Side-chain swaps in an antibody Fv modelled against a molybdopterin synthase sulfur carrier subunit

Target, the molybdopterin synthase sulfur carrier subunit from Verrucomicrobiota: MTVLYFAQTRRLAGLASETLALSSPVNAEALWNEILARHPALAPLRSVTRLARNGEFTTVDTVFAPGDEIALIPPVSGG

Starting antibody Fv: VH: EVQLVESGGGLIQPGGSLRLSCAASGLTLSNYNISWVRQAPGKGLEWVSVLYKDGSTKYAGSVKGRFTISRDNSKNTLYLQMNSLRAEDTAVYYCARFLVYGSLNVWGQGTTVTVSS VL: DIQMTQSPSSLSASVGDRVTITCRASQSIDDYLNWYQQKPGKAPKLLIYAASRLASGVPSRFSGSGSGTDFTLTISSLQPEDFATYYCQQHSMSTPATFGPGTKVDIK

Predicted complex (target, then binder):
Amino acid sequence: MTVLYFAQTRRLAGLASETLALSSPVNAEALWNEILARHPALAPLRSVTRLARNGEFTTVDTVFAPGDEIALIPPVSGG
Amino acid sequence: EVQLVESGGGLIQPGGSLRLSCAASGLTLSNYNISWVRQAPGKGLEWVSVLYKDGSTKYAGSVKGRFTISRDNSKNTLYLQMNSLRAEDTAVYYCARFLVYGSLNVWGQGTTVTVSS
Amino acid sequence: DIQMTQSPSSLSASVGDRVTITCRASQSIDDYLNWYQQKPGKAPKLLIYAASRLASGVPSRFSGSGSGTDFTLTISSLQPEDFATYYCQQHSMSTPATFGPGTKVDIK
């Protein structure tokens, strides 16, 4: 699973992308728990950051699989 | 396999109207954001309009008020209604799938619109 | 409105050369920057998205870098099939897409 960090999430994570080694599909809560274990500084952004799976915004029912590309898209901020 | 095929281009006089079509296969248009992009002869790419999955729309300032983007879900077809056409609207018109972080990853082949007296 | 510029407007290069094209946004667009390749008579093809990610099927000789306002597309070793026009394109909520004017890469 590849994770892309955009804008403020990139700045707080300190990198643009990384690989998460997941053995099985996970829901959004489990995915966020894994991300926050690696990047605790992202915690305040969780409630305002949208997840995209393979280029499309997700729903509450989305399942994330080991081959997926996941983007963290925080709210747009001025310049 | 995802394909987008534009049609409806042609020769029209200034002030005329045309409707372009973008027929999709391999995807359901109502699940995606789809955009029109045009290219005047020998010039660069210009974004024209987008229809978002939620049904909202945006237009470039140069076409706002004259062009209308819409979708027919039963035909899986996107439309661009172009009214009050001007010479500067002369271009190849592409439709393209617009991902949420702004990339246009699937393009049609284009349809040519020529606006000339 | 966000304006995009590209430099150079055109260049001539030989097969095997390292080619660098720059793109500048008039205000910060974070990492929402894409690159396209277009050959004459063809539709554009996505090369790079999210400033630095290769699109599916794009050779690894292409790379993208930058964030904020300044971005670079690099071709590490130019091949005969790379002679084309290259466009950068921004995305933002207020202006969903704005393209740069393009950079034409010709064979020397």

The site includes target strand residues Leu4, Phe6, Glu69, Ala71 and Ile73, a loop from Asn54 to Phe57, and a helix bearing Arg10 and Arg11. Initially, CDR-H3 lies against the loop, CDR-L1 faces the arginines, and both chains meet Phe6. Antibody residues are marked VH or VL and numbered sequentially along each chain. All structures and outcomes here come from computation, not from measured affinities. Each mutant is compared with the parent sequence, meaning the best design so far.

Mutant 1 combines VL Ser28Thr and VL Tyr32Leu in CDR-L1. The serine has no regular partner, while the tyrosine rests against target Phe6. The pair is predicted to be very harmful. No reliable complex emerges, so the new contacts are unknown, but leucine may be a poor substitute for a ring beside Phe6.

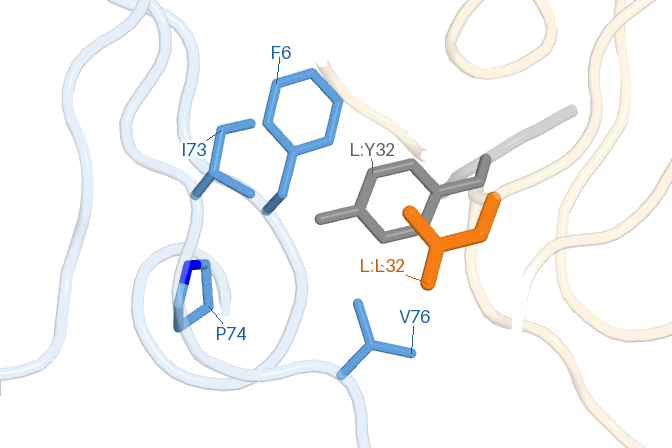
VL Tyr32Leu near target Phe6, Ile73 and Val76, with the old side chain gray, the new one orange and target residues blue. Only one of the repeated predictions is pictured each time, with dashes for its possible hydrogen bonds; a bond that most other predictions lack is treated as absent in the text.

Mutant 2 carries VL Tyr32Phe and VL Arg53Lys. The tyrosine meets target Phe6, and the CDR-L2 arginine touches target Leu4 and hydrogen-bonds to Ser17. By the model, this mutant is less likely to bind. Phenylalanine keeps Phe6 and adds target Ile73 and Val76, while lysine keeps Leu4 but loses Ser17. The added nonpolar contact apparently does not make up for losing that bond, the tyrosine hydroxyl, or both.

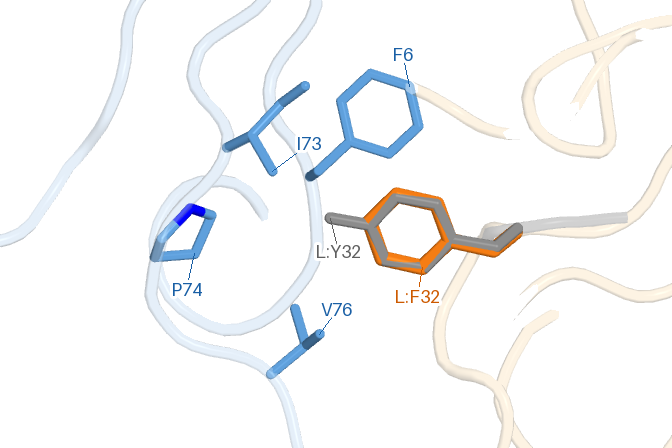
VL Tyr32Phe beside target Phe6, Ile73 and Val76.

Mutant 3 pairs VH Tyr101Trp with VL Asp30Glu. The CDR-H3 tyrosine contacts target Phe6, Gly55, Ala71 and Ile73 and hydrogen-bonds to Glu69. The aspartate touches target Ala7 and forms a salt bridge with Arg11. These swaps are predicted to be helpful, and both enter the parent sequence. Tryptophan retains Phe6, Gly55 and Ala71 but gives up Ile73 and the Glu69 bond, and glutamate keeps the aspartate's partners. VH Arg97 also gains a hydrogen bond to the backbone of target Asn54. The broader ring may cover this largely nonpolar patch better, although the comparison does not separate the two swaps.

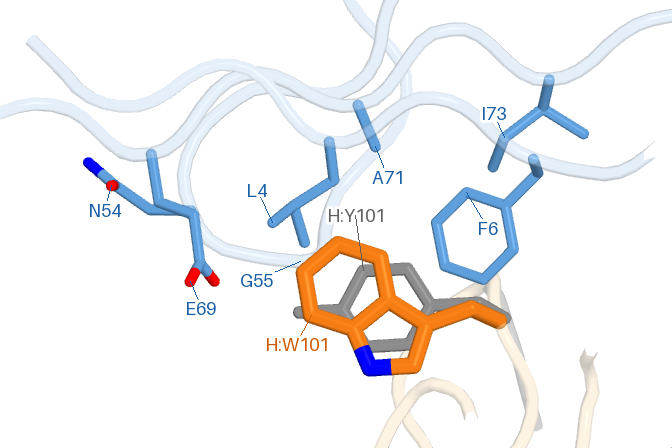
VH Tyr101Trp among target Phe6, Gly55, Glu69, Ala71 and Ile73.

Mutant 4 introduces VH Val100Thr and VL Glu30Ser. The valine lies along target Gly55, Glu56 and Phe57, with a main-chain hydrogen bond to Gly55, and the glutamate contacts target Ala7 and Arg11. Binding is far less likely, by the model, which cannot place the Fv with confidence. Threonine puts a hydroxyl where a methyl group sat and serine cannot form the salt bridge, so either could be responsible.

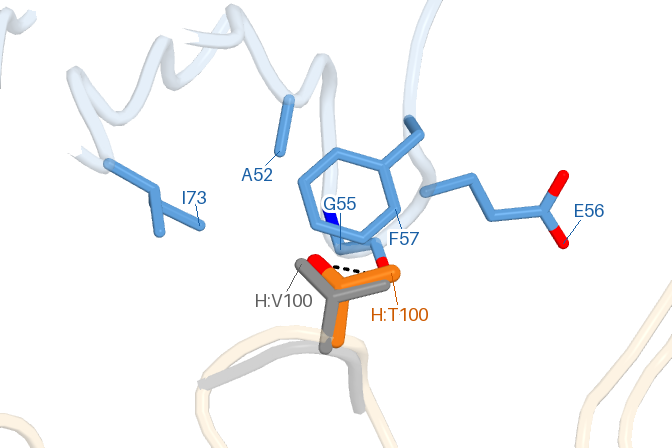
VH Val100Thr near target Gly55, Glu56, Phe57 and Ile73.

Mutant 5 changes two neighbours, VL Asp31Gln and VL Tyr32Trp. Both old residues touch target Phe6, and the aspartate also bonds to the target Ala7 backbone and pairs with Arg10. The combination is predicted to be strongly harmful. Both new residues still reach Phe6, and glutamine bonds to the target Tyr5 backbone, but its links to Ala7 and Arg10 are gone. Two larger side chains may fit poorly in this part of CDR-L1.

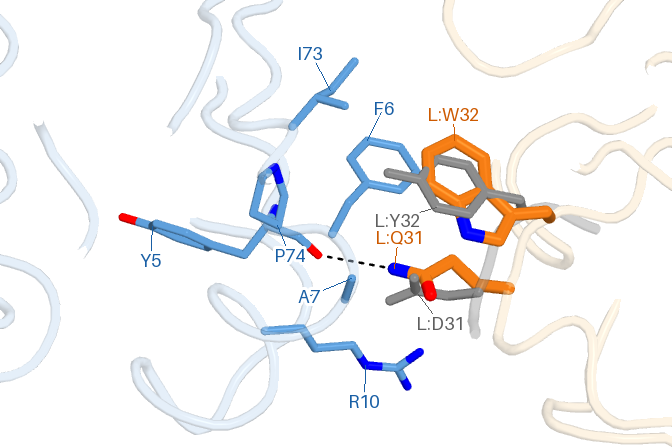
VL Asp31Gln and VL Tyr32Trp with target Tyr5, Phe6, Ala7 and Arg10.

Mutant 6 has VH Arg97Gly and VL Ser52Asn. The CDR-H3 arginine bonds to the target Asn54 backbone and forms a salt bridge with Glu56, whereas the serine makes no lasting contact. The model rates this mutant much less likely to bind and finds no dependable arrangement of the complex. Losing the arginine's hold on the target loop is the more plausible cause, though the VL swap cannot be excluded.

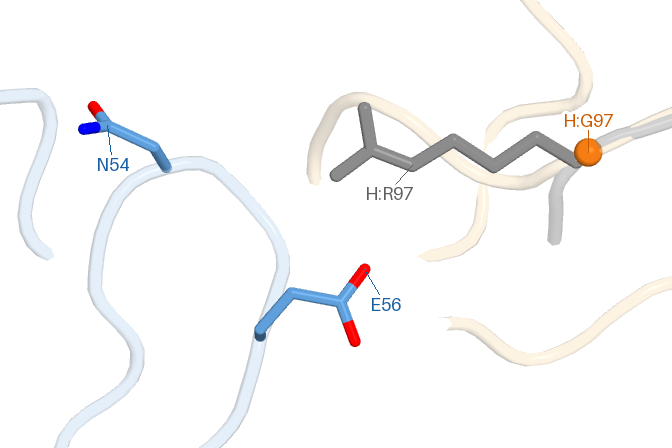
VH Arg97Gly, overlaid on the earlier design's pose, with target Asn54 and Glu56.

Mutant 7 joins VH Val100Thr to VH Trp101Arg. The valine follows the target loop from Gly55 to Phe57, and the tryptophan covers target Phe6, Gly55 and Ala71. The predicted effect is severely harmful, with no trustworthy bound structure. Both swaps add polarity, and a charge would probably be costly to bury against Phe6 and Ala71.

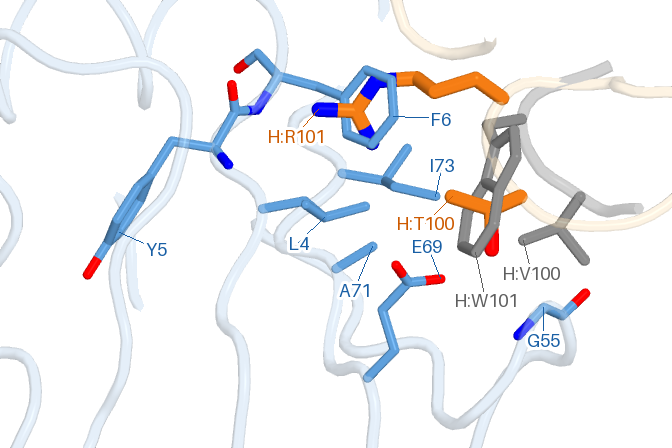
VH Trp101Arg and VH Val100Thr, overlaid on the earlier design's pose, with target Phe6, Gly55, Glu69 and Ala71.

Mutant 8 alters CDR-H1 through VH Asn31Ser and VH Tyr32Arg. The asparagine only grazes target Glu56, and the tyrosine sits against it. The swaps are predicted to be harmless but bring no clear gain, so the parent sequence stays. Each new residue repeats its predecessor's contact. Arginine forms no salt bridge with Glu56 despite the opposite charge, which may explain why little changes.

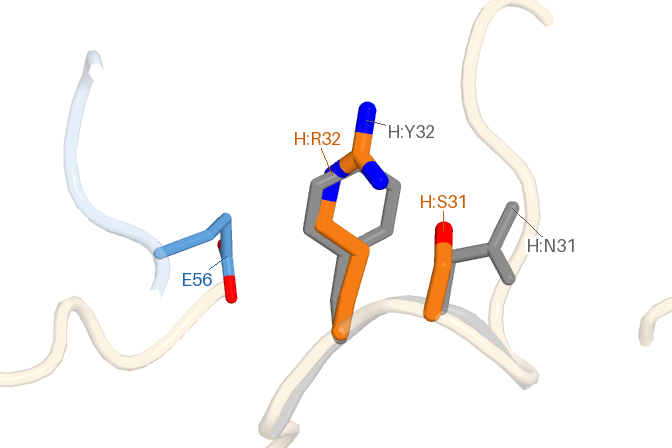
VH Tyr32Arg and VH Asn31Ser beside target Glu56.

Mutant 9 combines VL Glu30Asp, a return to the starting residue, with VL Asp31Asn. The glutamate contacts target Ala7 and Arg11. VL Asp31 touches target Phe6, bonds to the Ala7 backbone and pairs with Arg10. This mutant is more likely to bind, by the model, and becomes the parent sequence. VL Asp30 keeps both partners. The asparagine bonds to the backbones of target Tyr5 and Ala7 and lies against Phe6 and Arg10, while VL Tyr49 gains contact with target Leu4. A short amide can both donate and accept hydrogen bonds, which may suit this backbone well enough to outweigh the lost salt bridge, though neither swap is tested alone.

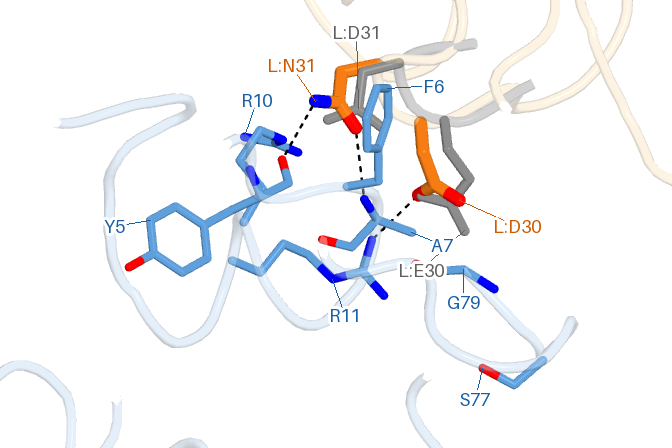
VL Asp31Asn and VL Glu30Asp with target Tyr5, Phe6, Ala7, Arg10 and Arg11.

Mutant 10 carries VL Asp30Leu and VL Tyr32Ala. The aspartate touches target Ala7 and pairs with Arg11, and the tyrosine flanks target Phe6. Together the swaps are predicted to be very harmful. The binding mode is left uncertain, but removing both a complementary charge and an aromatic ring probably deprives CDR-L1 of much of its grip.

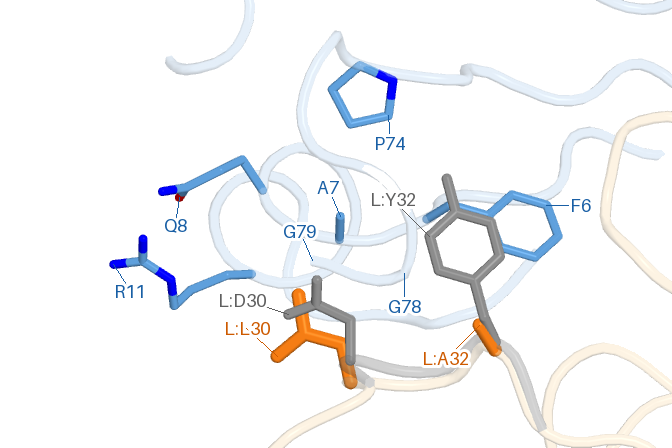
VL Asp30Leu and VL Tyr32Ala near target Phe6, Ala7 and Arg11.

Mutant 11 introduces VH Asn33Ser and VH Leu99Ile. The asparagine brushes target Glu56, and the leucine rests on target Gly55. By the model, binding becomes less likely. Both contacts persist and VH Trp101 reaches target Glu69, but VH Val100 loses target Ile73 and VL Arg53 loses a salt bridge it makes with Glu69 in the parent sequence. Isoleucine's branch near the backbone might shift CDR-H3, although contacts at the swapped positions do not explain the result.

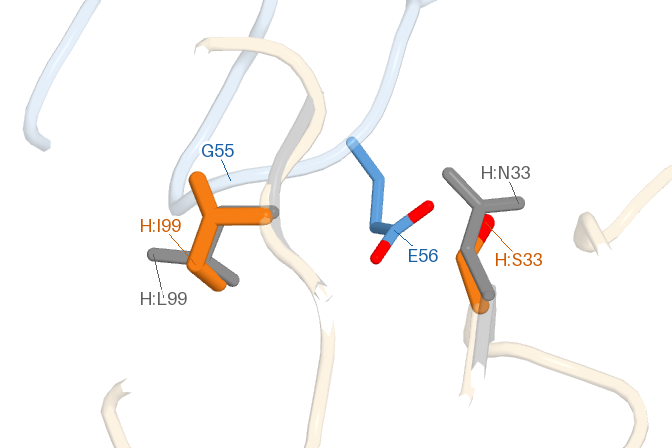
VH Leu99Ile and VH Asn33Ser beside target Gly55 and Glu56.

Mutant 12 pairs VL Tyr32Asn with VL Arg53Gly. The tyrosine contacts target Phe6, while the arginine lies on target Leu4 and pairs with Glu69. The model makes this design far less likely to bind. Asparagine scarcely reaches Phe6, and glycine has no steady partner. VL Tyr49 also stops packing against Glu69 and VH Val100 leaves target Ile73, although VH Trp101 gains target Ala52. The smaller residues probably leave the target's strands poorly covered.

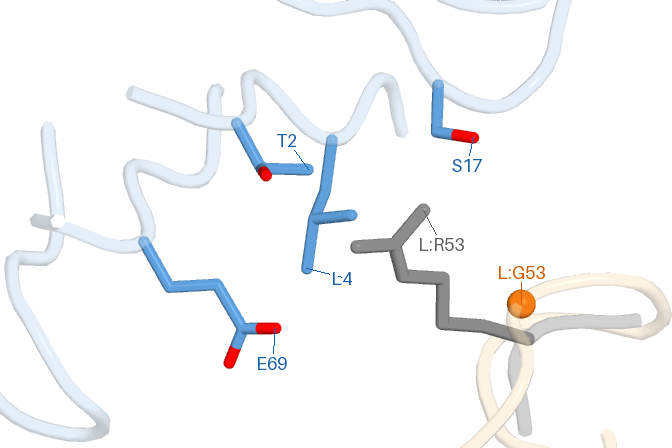
VL Arg53Gly with target Thr2, Leu4, Ser17 and Glu69.

Mutant 13 has VL Tyr32Ala and VL Ala50Pro, at two positions that both touch target Phe6. These swaps are predicted to be highly harmful. The new alanine loses contact, while proline meets target Leu4 and Phe6. VH Trp101 picks up further neighbours, but VL Asn31 loses Phe6 and its bond to target Ala7. The missing ring, the rigid proline or both may unsettle VL's fit around Phe6.

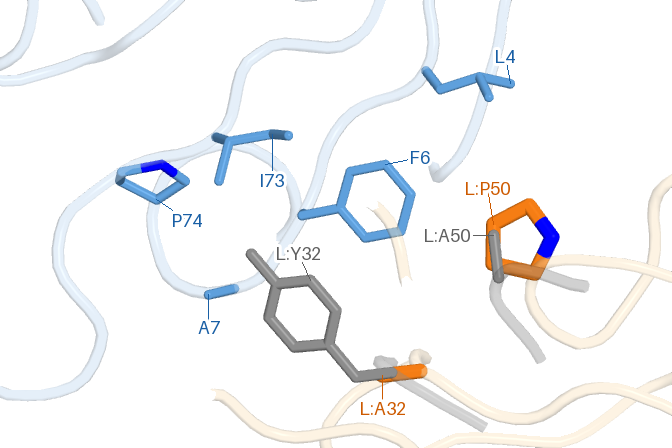
VL Ala50Pro and VL Tyr32Ala near target Leu4, Phe6 and Ala7.

Mutant 14 combines VH Val100Ile with the framework swap VL Tyr49Arg. The valine contacts target Gly55 to Phe57 and Ile73. The tyrosine touches target Leu4 and Glu69, hydrogen-bonding to the latter. Binding is much less likely, by the model. Isoleucine keeps the loop contacts but not Ile73, and the new arginine pairs with Glu69 but misses Leu4. Meanwhile VL Arg53 loses its own bridge to Glu69, and VH Arg97 loses its bonds to target Asn54 and Glu56. The new salt bridge thus seems only to replace an existing one, while packing is lost.

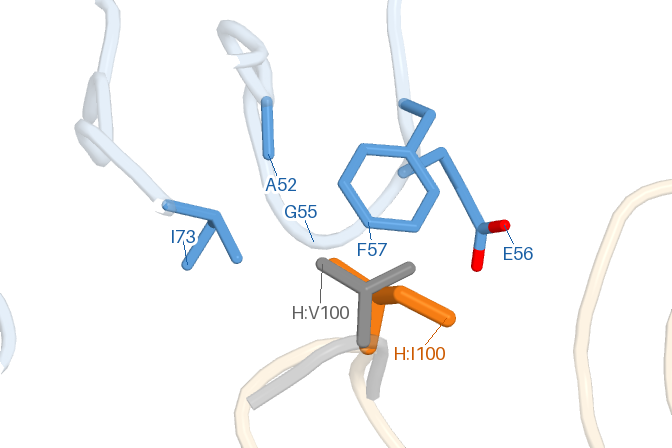
VH Val100Ile beside target Gly55, Glu56, Phe57 and Ile73.

Mutant 15 carries VH Leu99Ile and VL Asn31Leu. The old leucine touches target Gly55, and the asparagine bonds to the backbones of target Tyr5 and Ala7 beside Phe6 and Arg10. A large harmful effect is predicted. Isoleucine keeps Gly55, and VL Leu31 keeps Phe6 and Arg10, but its side chain cannot hydrogen-bond. VL Asp30 gains bonds to Ala7 and Arg10, while VH Arg97 loses both bonds to the target loop. The missing amide plausibly adds to any cost of the VH swap.

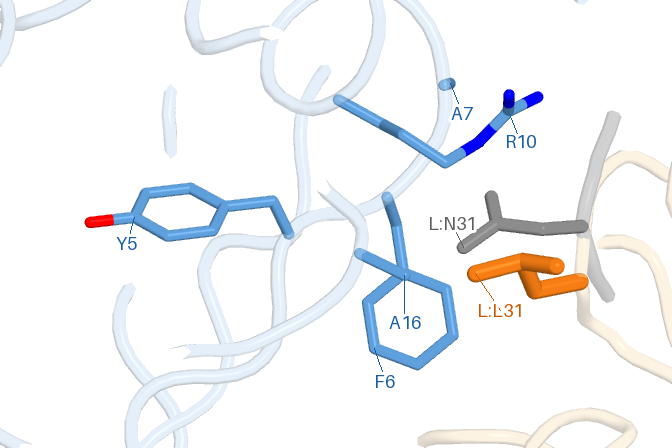
VL Asn31Leu with target Tyr5, Phe6, Ala7 and Arg10.

Mutant 16 replaces two neighbours of target Phe6 through VL Tyr32Asn and VL Ala50Leu. It is far less likely to bind, by the model. Asparagine makes only glancing contact with Phe6, while leucine touches it and target Leu4. VL Asp30 and VL Ser67 gain bonds to target Arg10, but VH Arg97 loses its bond to target Asn54 and VH Val100 loses target Ile73. Added bulk in CDR-L2 apparently cannot stand in for the tyrosine.

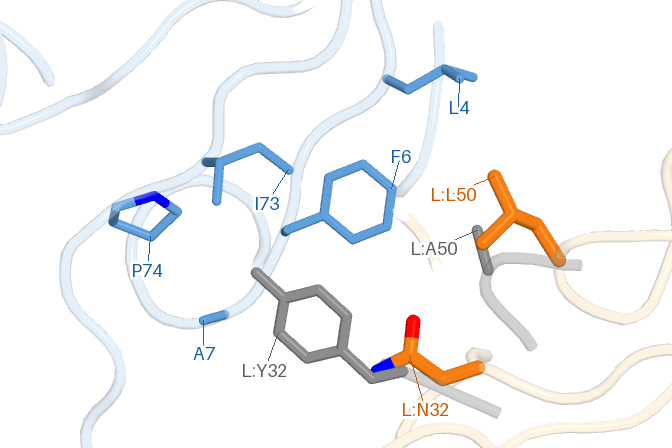
VL Tyr32Asn and VL Ala50Leu near target Leu4, Phe6 and Ile73.

Mutant 17 pairs VH Leu99Ala with VL Tyr32Phe, where the old residues touch target Gly55 and Phe6 respectively. The swaps are predicted to be very harmful, and the model settles on no convincing complex. Trimming the leucine may weaken support for CDR-H3. The tyrosine hydroxyl may also matter, although no bond to the target accounts for that.

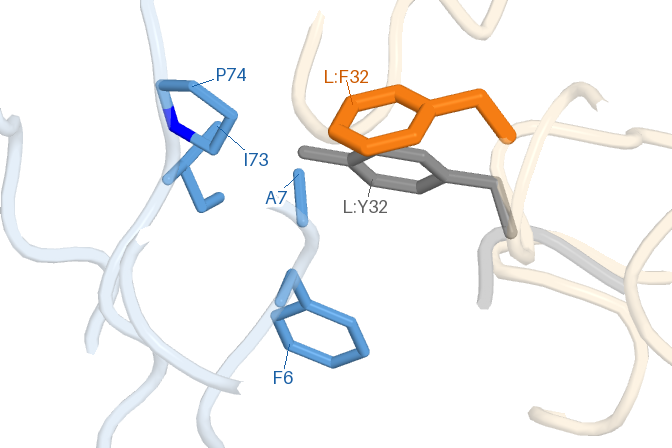
VL Tyr32Phe beside target Phe6, Ala7, Ile73 and Pro74.

The best design overall is mutant 9: VH: EVQLVESGGGLIQPGGSLRLSCAASGLTLSNYNISWVRQAPGKGLEWVSVLYKDGSTKYAGSVKGRFTISRDNSKNTLYLQMNSLRAEDTAVYYCARFLVWGSLNVWGQGTTVTVSS VL: DIQMTQSPSSLSASVGDRVTITCRASQSIDNYLNWYQQKPGKAPKLLIYAASRLASGVPSRFSGSGSGTDFTLTISSLQPEDFATYYCQQHSMSTPATFGPGTKVDIK

It differs from the start only by VH Tyr101Trp and VL Asp31Asn. By the model, it is far more likely to bind than the starting Fv, and its interface is predicted with confidence.

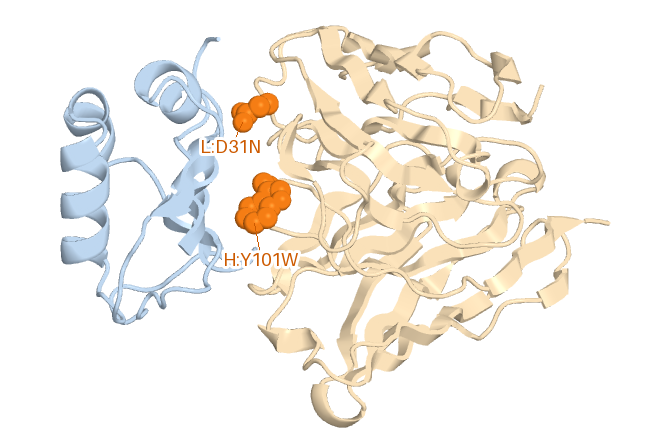
The final complex, with the target pale blue, the Fv pale orange, and VH Trp101 and VL Asn31 as orange spheres.

The predictions favor a binder that surrounds target Phe6 with tryptophan at VH 101, tyrosine at VL 32 and a small alanine at VL 50. Beside this core they favor a short amide at VL 31 for the target Tyr5 and Ala7 backbones, and an acid at VL 30 for target Arg11. The target loop from Asn54 to Phe57 is best met by the charged VH Arg97 and the nonpolar VH Leu99 and VH Val100, while VL Tyr49 and VL Arg53 cover target Leu4 and Glu69. VH 31 and VH 32 appear more tolerant.

Because every mutant carries two swaps, these single-position preferences remain inferences. The most consistent warning concerns VL Tyr32, since every mutant replacing it is predicted to bind less well, even with another aromatic residue. The predictions also argue against polar side chains at VH 100, a charge at VH 101, removing the partners of target Arg11 and Glu56, and assuming that an extra contact or a near-identical nonpolar residue will improve the fit.